# Editing a minibinder against a Chloroflexota metallopeptidase family protein

Target, possibly one domain of the full protein: MRKALFEELVREAVADIPEDFRQIMHNVDVHVRRMPTQRQLKKISLSPGQVLLGLYEGIPLTNRENYGMVLPDVVTLFQLPIEQICSTEDEVKKTIQATVIHEVAHFFGITDVELEAWGVA

Starting binder, 66 residues: SKELAKLIKALNEIVDRYARGEITKKEAKELLEKAEKEAEKRLGKDPGFKIAKRVLERLKRRYGLQ

A model of the two together, with the target as the first chain:
């Protein structure tokens, strides 16, 4: 699909995330790229048959950066991998939501069991 | 849970005020510590408190408020 339509599905999927979880995402931006870069793939040890649908990347504060400037963390969604495992726009939207939730949850150390108990996954 | 959502919203408001220059670093640290103590009283044994602590630790690192 066109990138603009995919980005609209991203906005809808994120808006449907339960309020409890969206508060965790307050300072998290969601970006779209067509494919992961080779650098991103090398950071992640994928098993055969696994595809990278999204990636959470935090930007740490350092002594060398402007201390008063705060940059958001980023979840990047990979459009082509997501589309390849989906047949409908509804499936794309649901896959986007699940990807965002799990990437953010893993970053904050929230387990799949905790997500299920929370009613988010 | 609604209690977890309210706590995280309060934490975000504190760090937003700090980022906007409305409160000092010391005031932000004190407000975050107070919020954590209040959350421990209300949620202490709940899985939600464990999640809130992880979020708080990340916010502190992000804003230089450790």
């Amino acid at each position: 699909m066109r990138k603009a339509l995919f980005e609209e599905l991203v906005r809808e999927a994120v808006a449907d995330i339960p309020e409890d979880f969206r508060q965790i995402m307050h300072n998290v931006d969601v970006h779209v790229r067509r494919m992961p870069t080779q650098r991103q793939l090398k950071k992640i040890s994928l098993s055969p048959g696994q595809v990278l649908l999204g990636l959470y990347e935090g930007i740490p504060l350092t002594n060398r950066e402007n201390y008063g400037m705060v940059l958001p963390d980023v979840v990047t969604l990979f459009q082509l991998p997501i589309e390849q495992i989906c047949s409908t726009e509804d499936e794309v939207k649901k896959t986007i939501q699940a990807t965002v939730i799990h990437e953010v949850a893993h970053f904050f150390g929230i387990t799949d069991v905790e997500l299920e108990a929370w009613g988010v996954a | 849970s609604k209690e977890l959502a309210k706590l995280i919203k309060a934490l975000n408001e504190i760090v937003d005020r700090y980022a906007r220059g409305e409160i000092t670093k010391k005031e932000a640290k004190e407000l975050l510590e107070k919020a954590e103590k209040e959350a421990e009283k209300r949620l202490g044994k709940d899985p939600g408190f464990k999640i809130a602590k992880r979020v708080l630790e990340r916010l502190k690192r992000r804003y230089g408020l450790q």

The site combines hydrophobic target residues (I24, F107, F108, W118) with polar ones (D20, Q23, H26, N27, D73, E114). Binder helix 1 runs from target W118 to H26, while helix 3 reaches from E114 to D73. All structures, and all judgments of whether binding rises, falls or holds, are computed rather than measured.

## 1. E13→D and R62→E

This pair is expected to lower affinity. Binder E13 has no persistent contact, but R62 hydrogen-bonds to the backbone of target N27 and L71 and forms a salt bridge with D73. Glutamate could repel D73, although the variant yields no reliable pose.

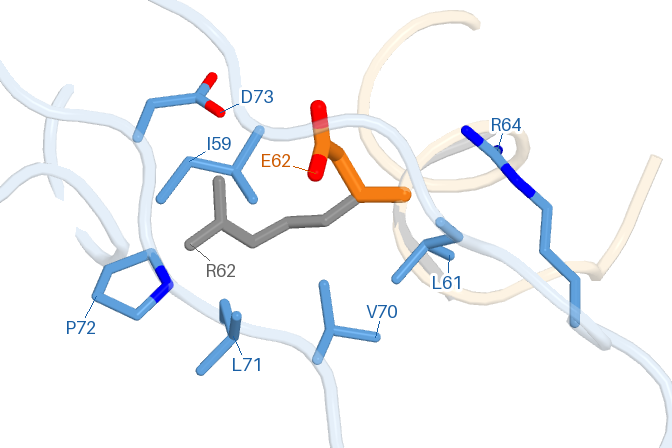
R62→E near target L71 and D73, with the old side chain gray, the new one orange and target residues blue. Throughout, dashed lines are the polar contacts of just the one model drawn; the discussion ignores those that don't recur across predictions.

## 2. Y18→V and R54→Y

Scoring places these edits below the current lead. Binder Y18 only grazes target Y67, whereas R54 pairs with target E114 and hydrogen-bonds to the G109 backbone. Tyrosine cannot supply that charge, and the pose becomes uncertain.

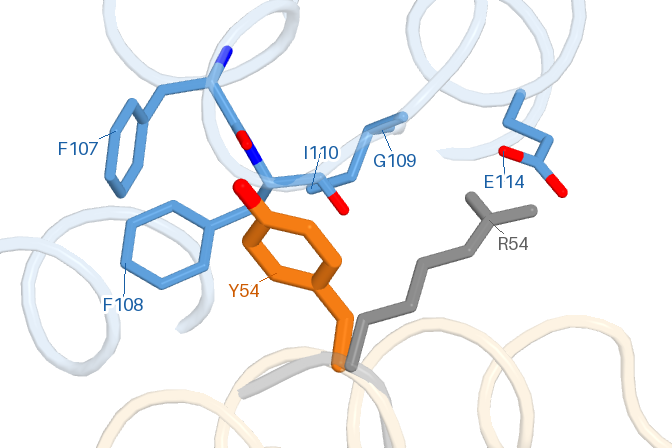
R54→Y near target G109 and E114, with the variant laid onto the earlier pose.

## 3. K2→E and R54→F

These edits hurt predicted binding, again without a dependable pose. Binder K2 brushes target D20, which glutamate might repel. Phenylalanine, like tyrosine, cannot form R54's salt bridge, though neither variant isolates that position.

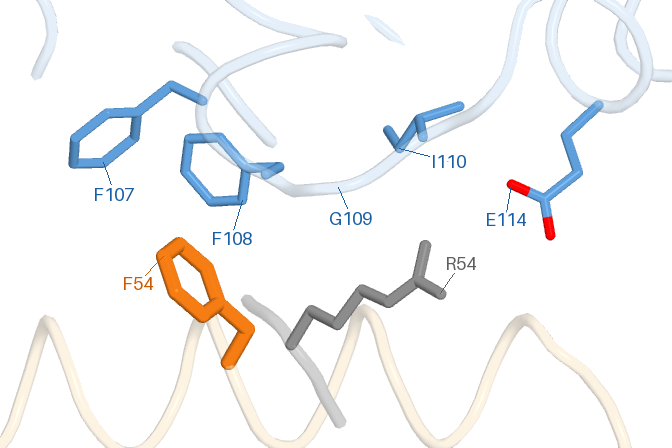
R54→F near target F107, G109 and E114.

## 4. A5→Y and N12→Y

With both tyrosines, predicted affinity decreases. Binder A5 rests against target D20, and N12 hydrogen-bonds to the backbone of target Q23 beside H26. Either ring might crowd helix 1, but no trustworthy pose emerges to show it.

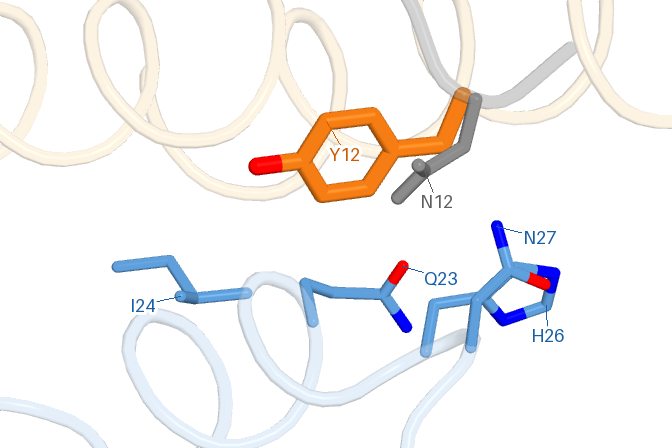
N12→Y near target Q23 and H26.

## 5. A5→I and R62→S

This pair is expected to raise affinity and becomes the current lead. In a shifted pose, binder I5 keeps target D20 and reaches W118, a good partner for a hydrophobic side chain. Binder S62 gives up the D73 salt bridge but hydrogen-bonds to target N27 and the L71 backbone.

Elsewhere, binder N12 gains a hydrogen bond to target Q23, K9 pairs with target D20, and R54 loses its bridge to target E114. Neither edit can be credited alone.

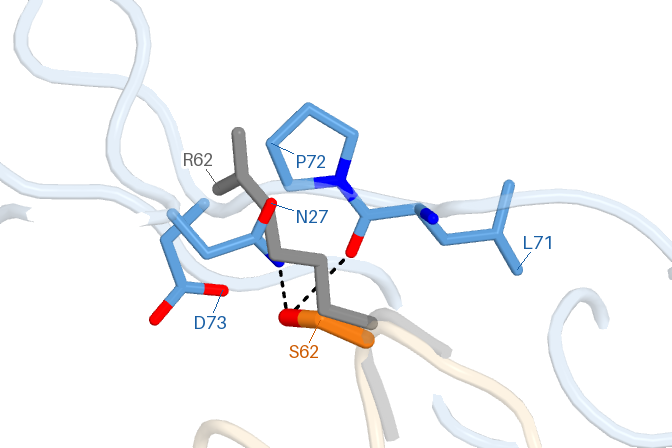
R62→S near target N27, L71 and D73, with the old binder laid onto the new pose.

## 6. R61→M

Scoring places this edit below the current lead. Methionine relieves a like-charge approach to target R64 but only skims target L61. The pose shifts and binder K9 loses its salt bridge to target D20, which may outweigh the relief.

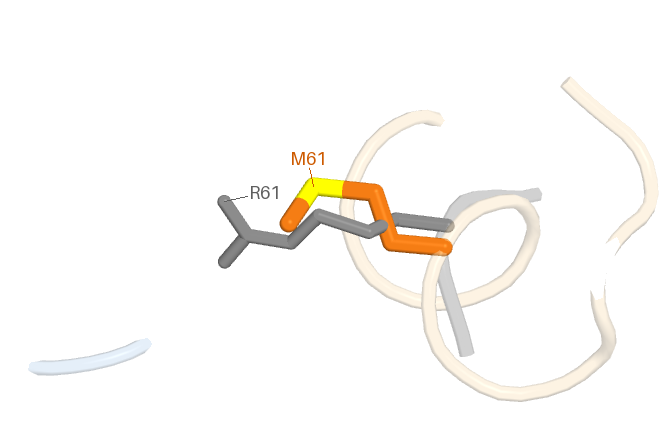
R61→M, with the old binder laid onto the new pose and no target residue close enough to draw.

## 7. A52→F

This edit greatly helps predicted binding and is carried forward. Neither residue steadily touches the target, so the effect is presumably indirect, perhaps through the binder's own packing. Binder I5 gains target I24, while R58 trades its D73 salt bridge for hydrogen bonds to the backbone of target H26 and N27.

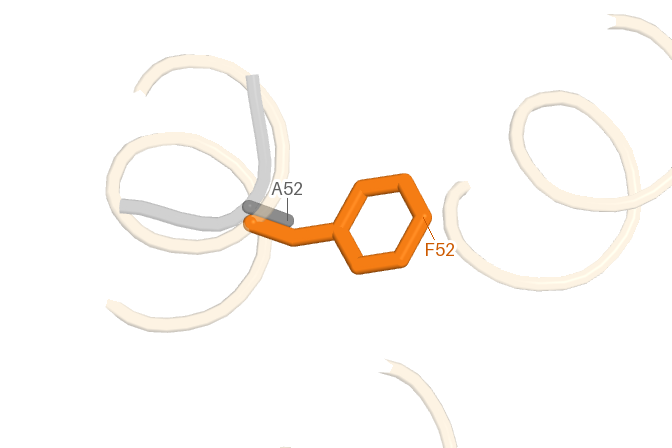
A52→F, with no target residue close enough to draw.

## 8. R58→H and S62→K

As a result of these edits, predicted affinity decreases. Binder H58 stays against target F107 and F108 and hydrogen-bonds to D73, but loses arginine's backbone partners. Binder K62 gains a salt bridge to target D73 and loses the bonds to L71. Binder I5 and I8 also leave target I24, so the new charge pair appears insufficient compensation.

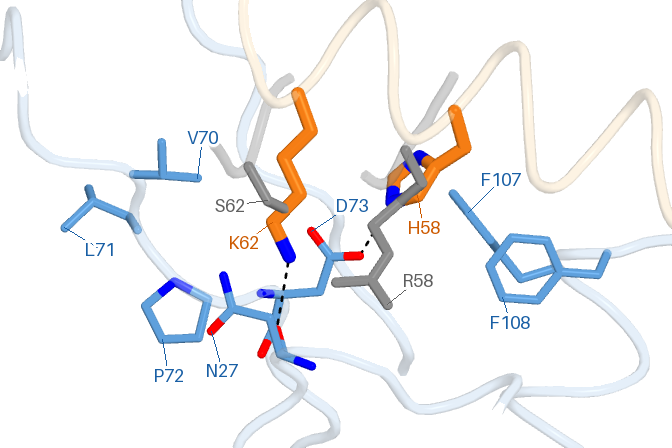
R58→H and S62→K near target N27, D73, F107 and F108.

## 9. N12→F

This edit is expected to lower affinity sharply. The ring lies against target Q23, I24 and H26 but cannot make asparagine's hydrogen bonds to Q23. The pose shifts, and although binder R54 regains target E114, I5 loses target I24. Polar bonding seems more valuable here than added surface.

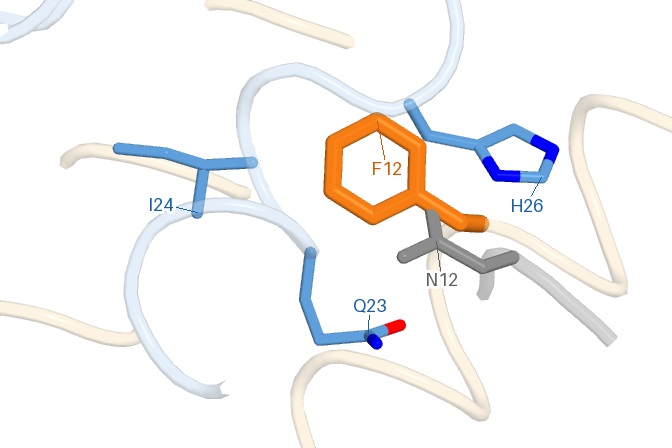
N12→F near target Q23, I24 and H26.

## 10. T24→S and R61→M

Scoring places this pair above the current lead, which it replaces. Binder position 24, in a loop, makes no lasting contact. Binder R61 only grazed target F107, whereas M61 settles against target L61, a hydrophobic match. Binder R58 recovers its salt bridge to target D73, and R54 gains target F107.

R61→M alone fared worse in variant 6, so the difference may lie with F52, S24 or both.

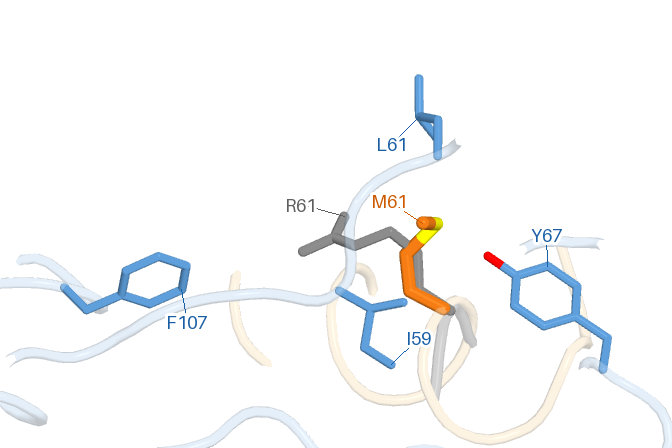
R61→M near target I59, L61, Y67 and F107.

## 11. I5→A and S62→Q

These edits hurt predicted binding severely. Binder A5 retains target D20 but no longer reaches I24 or W118. Binder Q62 hydrogen-bonds to target N27 and D73 but loses the L71 backbone. Either loss could be responsible.

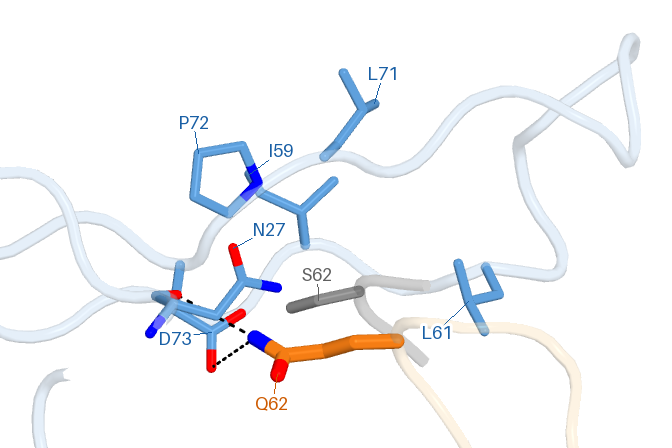
S62→Q near target N27, L71 and D73.

## 12. G64→W

With this edit, predicted affinity decreases steeply. Neither loop residue holds a target contact, yet the pose moves and binder R58 loses its bonds to target N27 and D73. Glycine may permit a backbone turn after helix 3 that tryptophan disfavors.

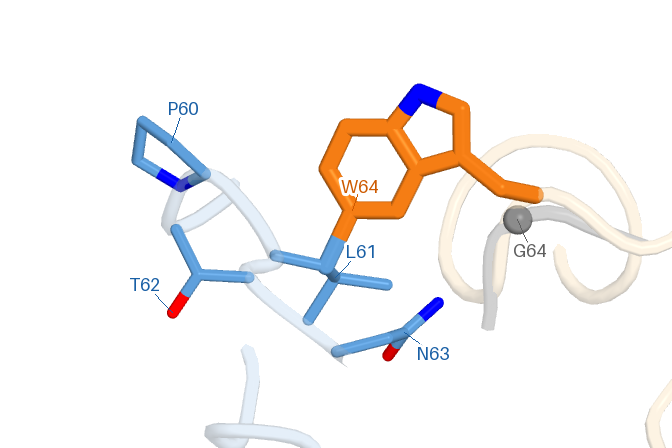
G64→W near target P60, L61, T62 and N63, with the old binder laid onto the new pose.

## 13. L4→R

This edit is expected to lower affinity substantially. Arginine still touches target W118 and adds a salt bridge to E114, but binder I5 loses target I24. Leucine probably suits this hydrophobic patch better than a charged group does.

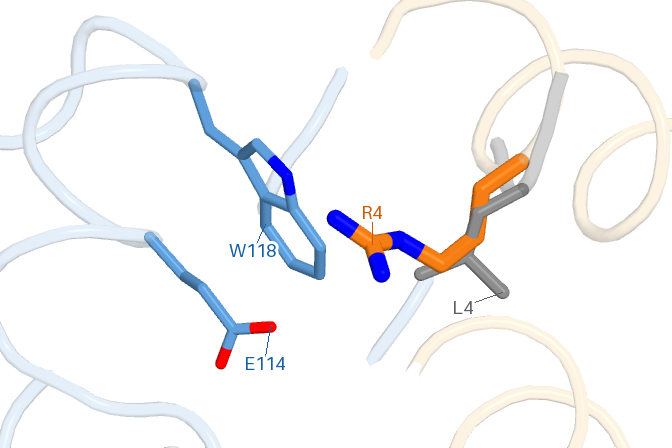
L4→R near target E114 and W118.

## 14. N12→H

Scoring places this edit far below the current lead, with no convincing pose. Histidine can hydrogen-bond, but its ring may not reproduce the geometry of asparagine's amide against target Q23.

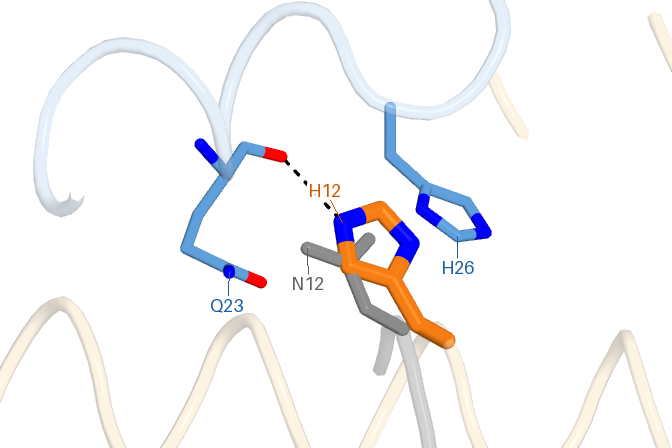
N12→H near target Q23 and H26.

## 15. K9→Y and A19→G

These edits hurt predicted binding. Binder Y9 stays against target Q23 and adds hydrogen bonds to E19 and D20, but I5 loses target I24. Binder G19 drops a faint contact with target V70 and may weaken helix 1, since glycine favors helices less than alanine.

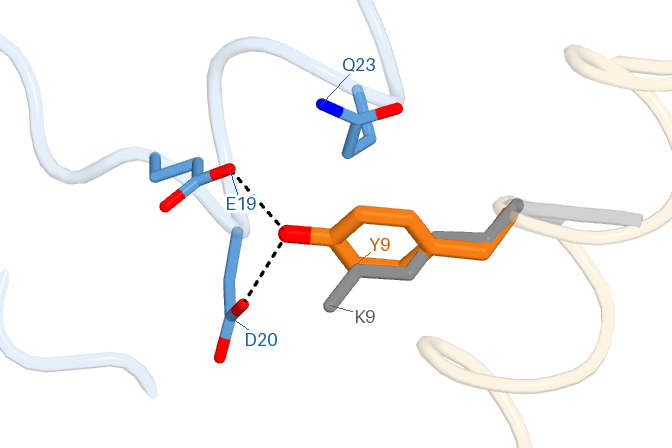
K9→Y near target E19, D20 and Q23.

## 16. L59→I

With this edit, predicted affinity roughly holds, and the current lead stays. Leucine lies against target H26 and N27, while isoleucine only brushes N27. Hydrogen bonds to target N27 pass from binder R58 and S62 to N12 and Y63, perhaps an even exchange.

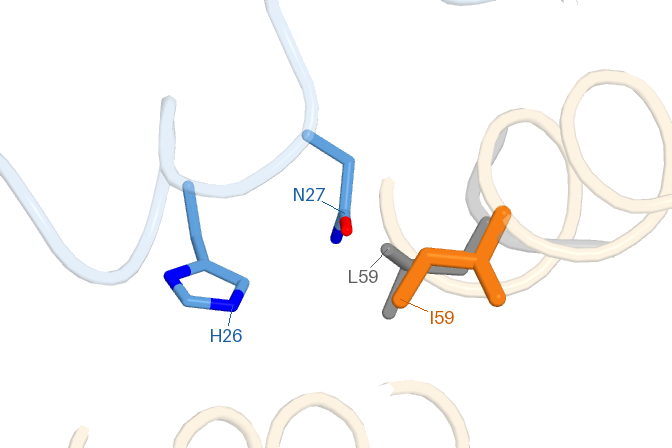
L59→I near target H26 and N27.

## 17. Q66→V

This edit is expected to leave affinity about intact and is not adopted. The binder's terminal glutamine merely grazes target R64, and valine makes no stable contact, so little changes.

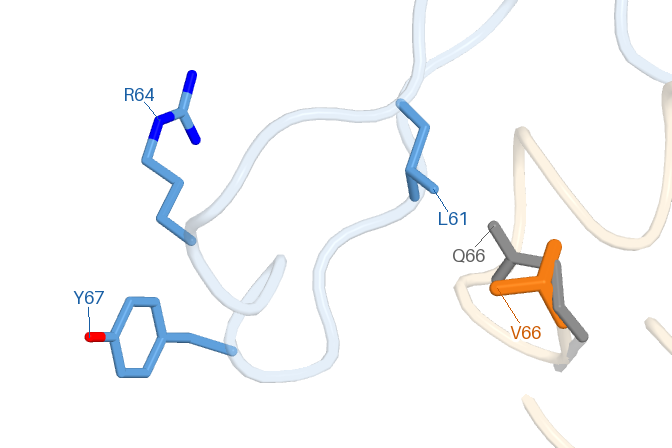
Q66→V near target L61, R64 and Y67.

## 18. L4→G and N12→A

Scoring places this pair far below the current lead. Binder G4 loses target W118, and A12 keeps target H26 but not the hydrogen bonds to Q23. Both losses are plausible causes.

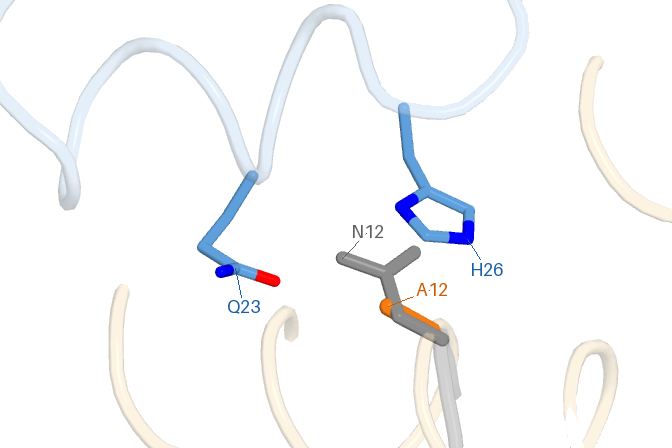
N12→A near target Q23 and H26.

## Final design

Variant 10 is the best overall, carrying A5→I, T24→S, A52→F, R61→M and R62→S. It has a confidently modelled interface and is predicted to bind far better than the starting design.

Final sequence: SKELIKLIKALNEIVDRYARGEISKKEAKELLEKAEKEAEKRLGKDPGFKIFKRVLERLKMSYGLQ

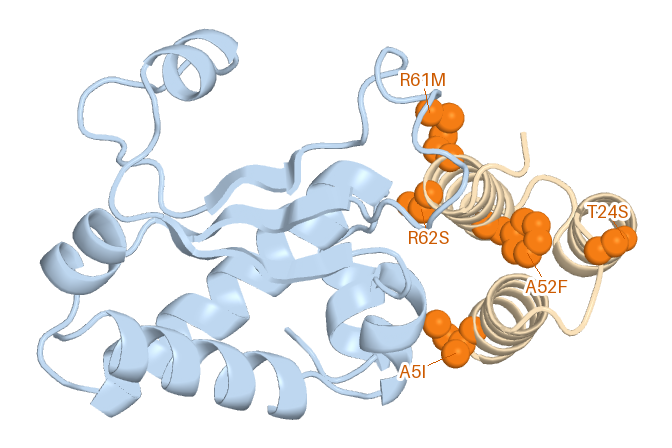
The final complex, with the target pale blue, the binder pale orange and side chains that differ from the start as orange spheres.

## What the target wants from a binder

On binder helix 1, the predictions favor hydrophobic L4, I5 and I8 over target I24 and W118. They also favor a small amide, N12, hydrogen-bonded to target Q23, with binder D16 bonded to target H26 nearby.

On helix 3, they favor arginines at 54 and 58 against target F107 and F108, with R58 also pairing with D73. Small, polar S62 meets target N27 and the L71 backbone, and M61 covers target L61, although support for all four comes only from paired edits. Away from the interface, F52 gives the largest predicted gain.

The predictions argue against rings at binder position 12, arginine at 4 and tryptophan in place of G64. Extra salt bridges or hydrogen bonds do not appear to pay when hydrophobic contact with target I24 is lost.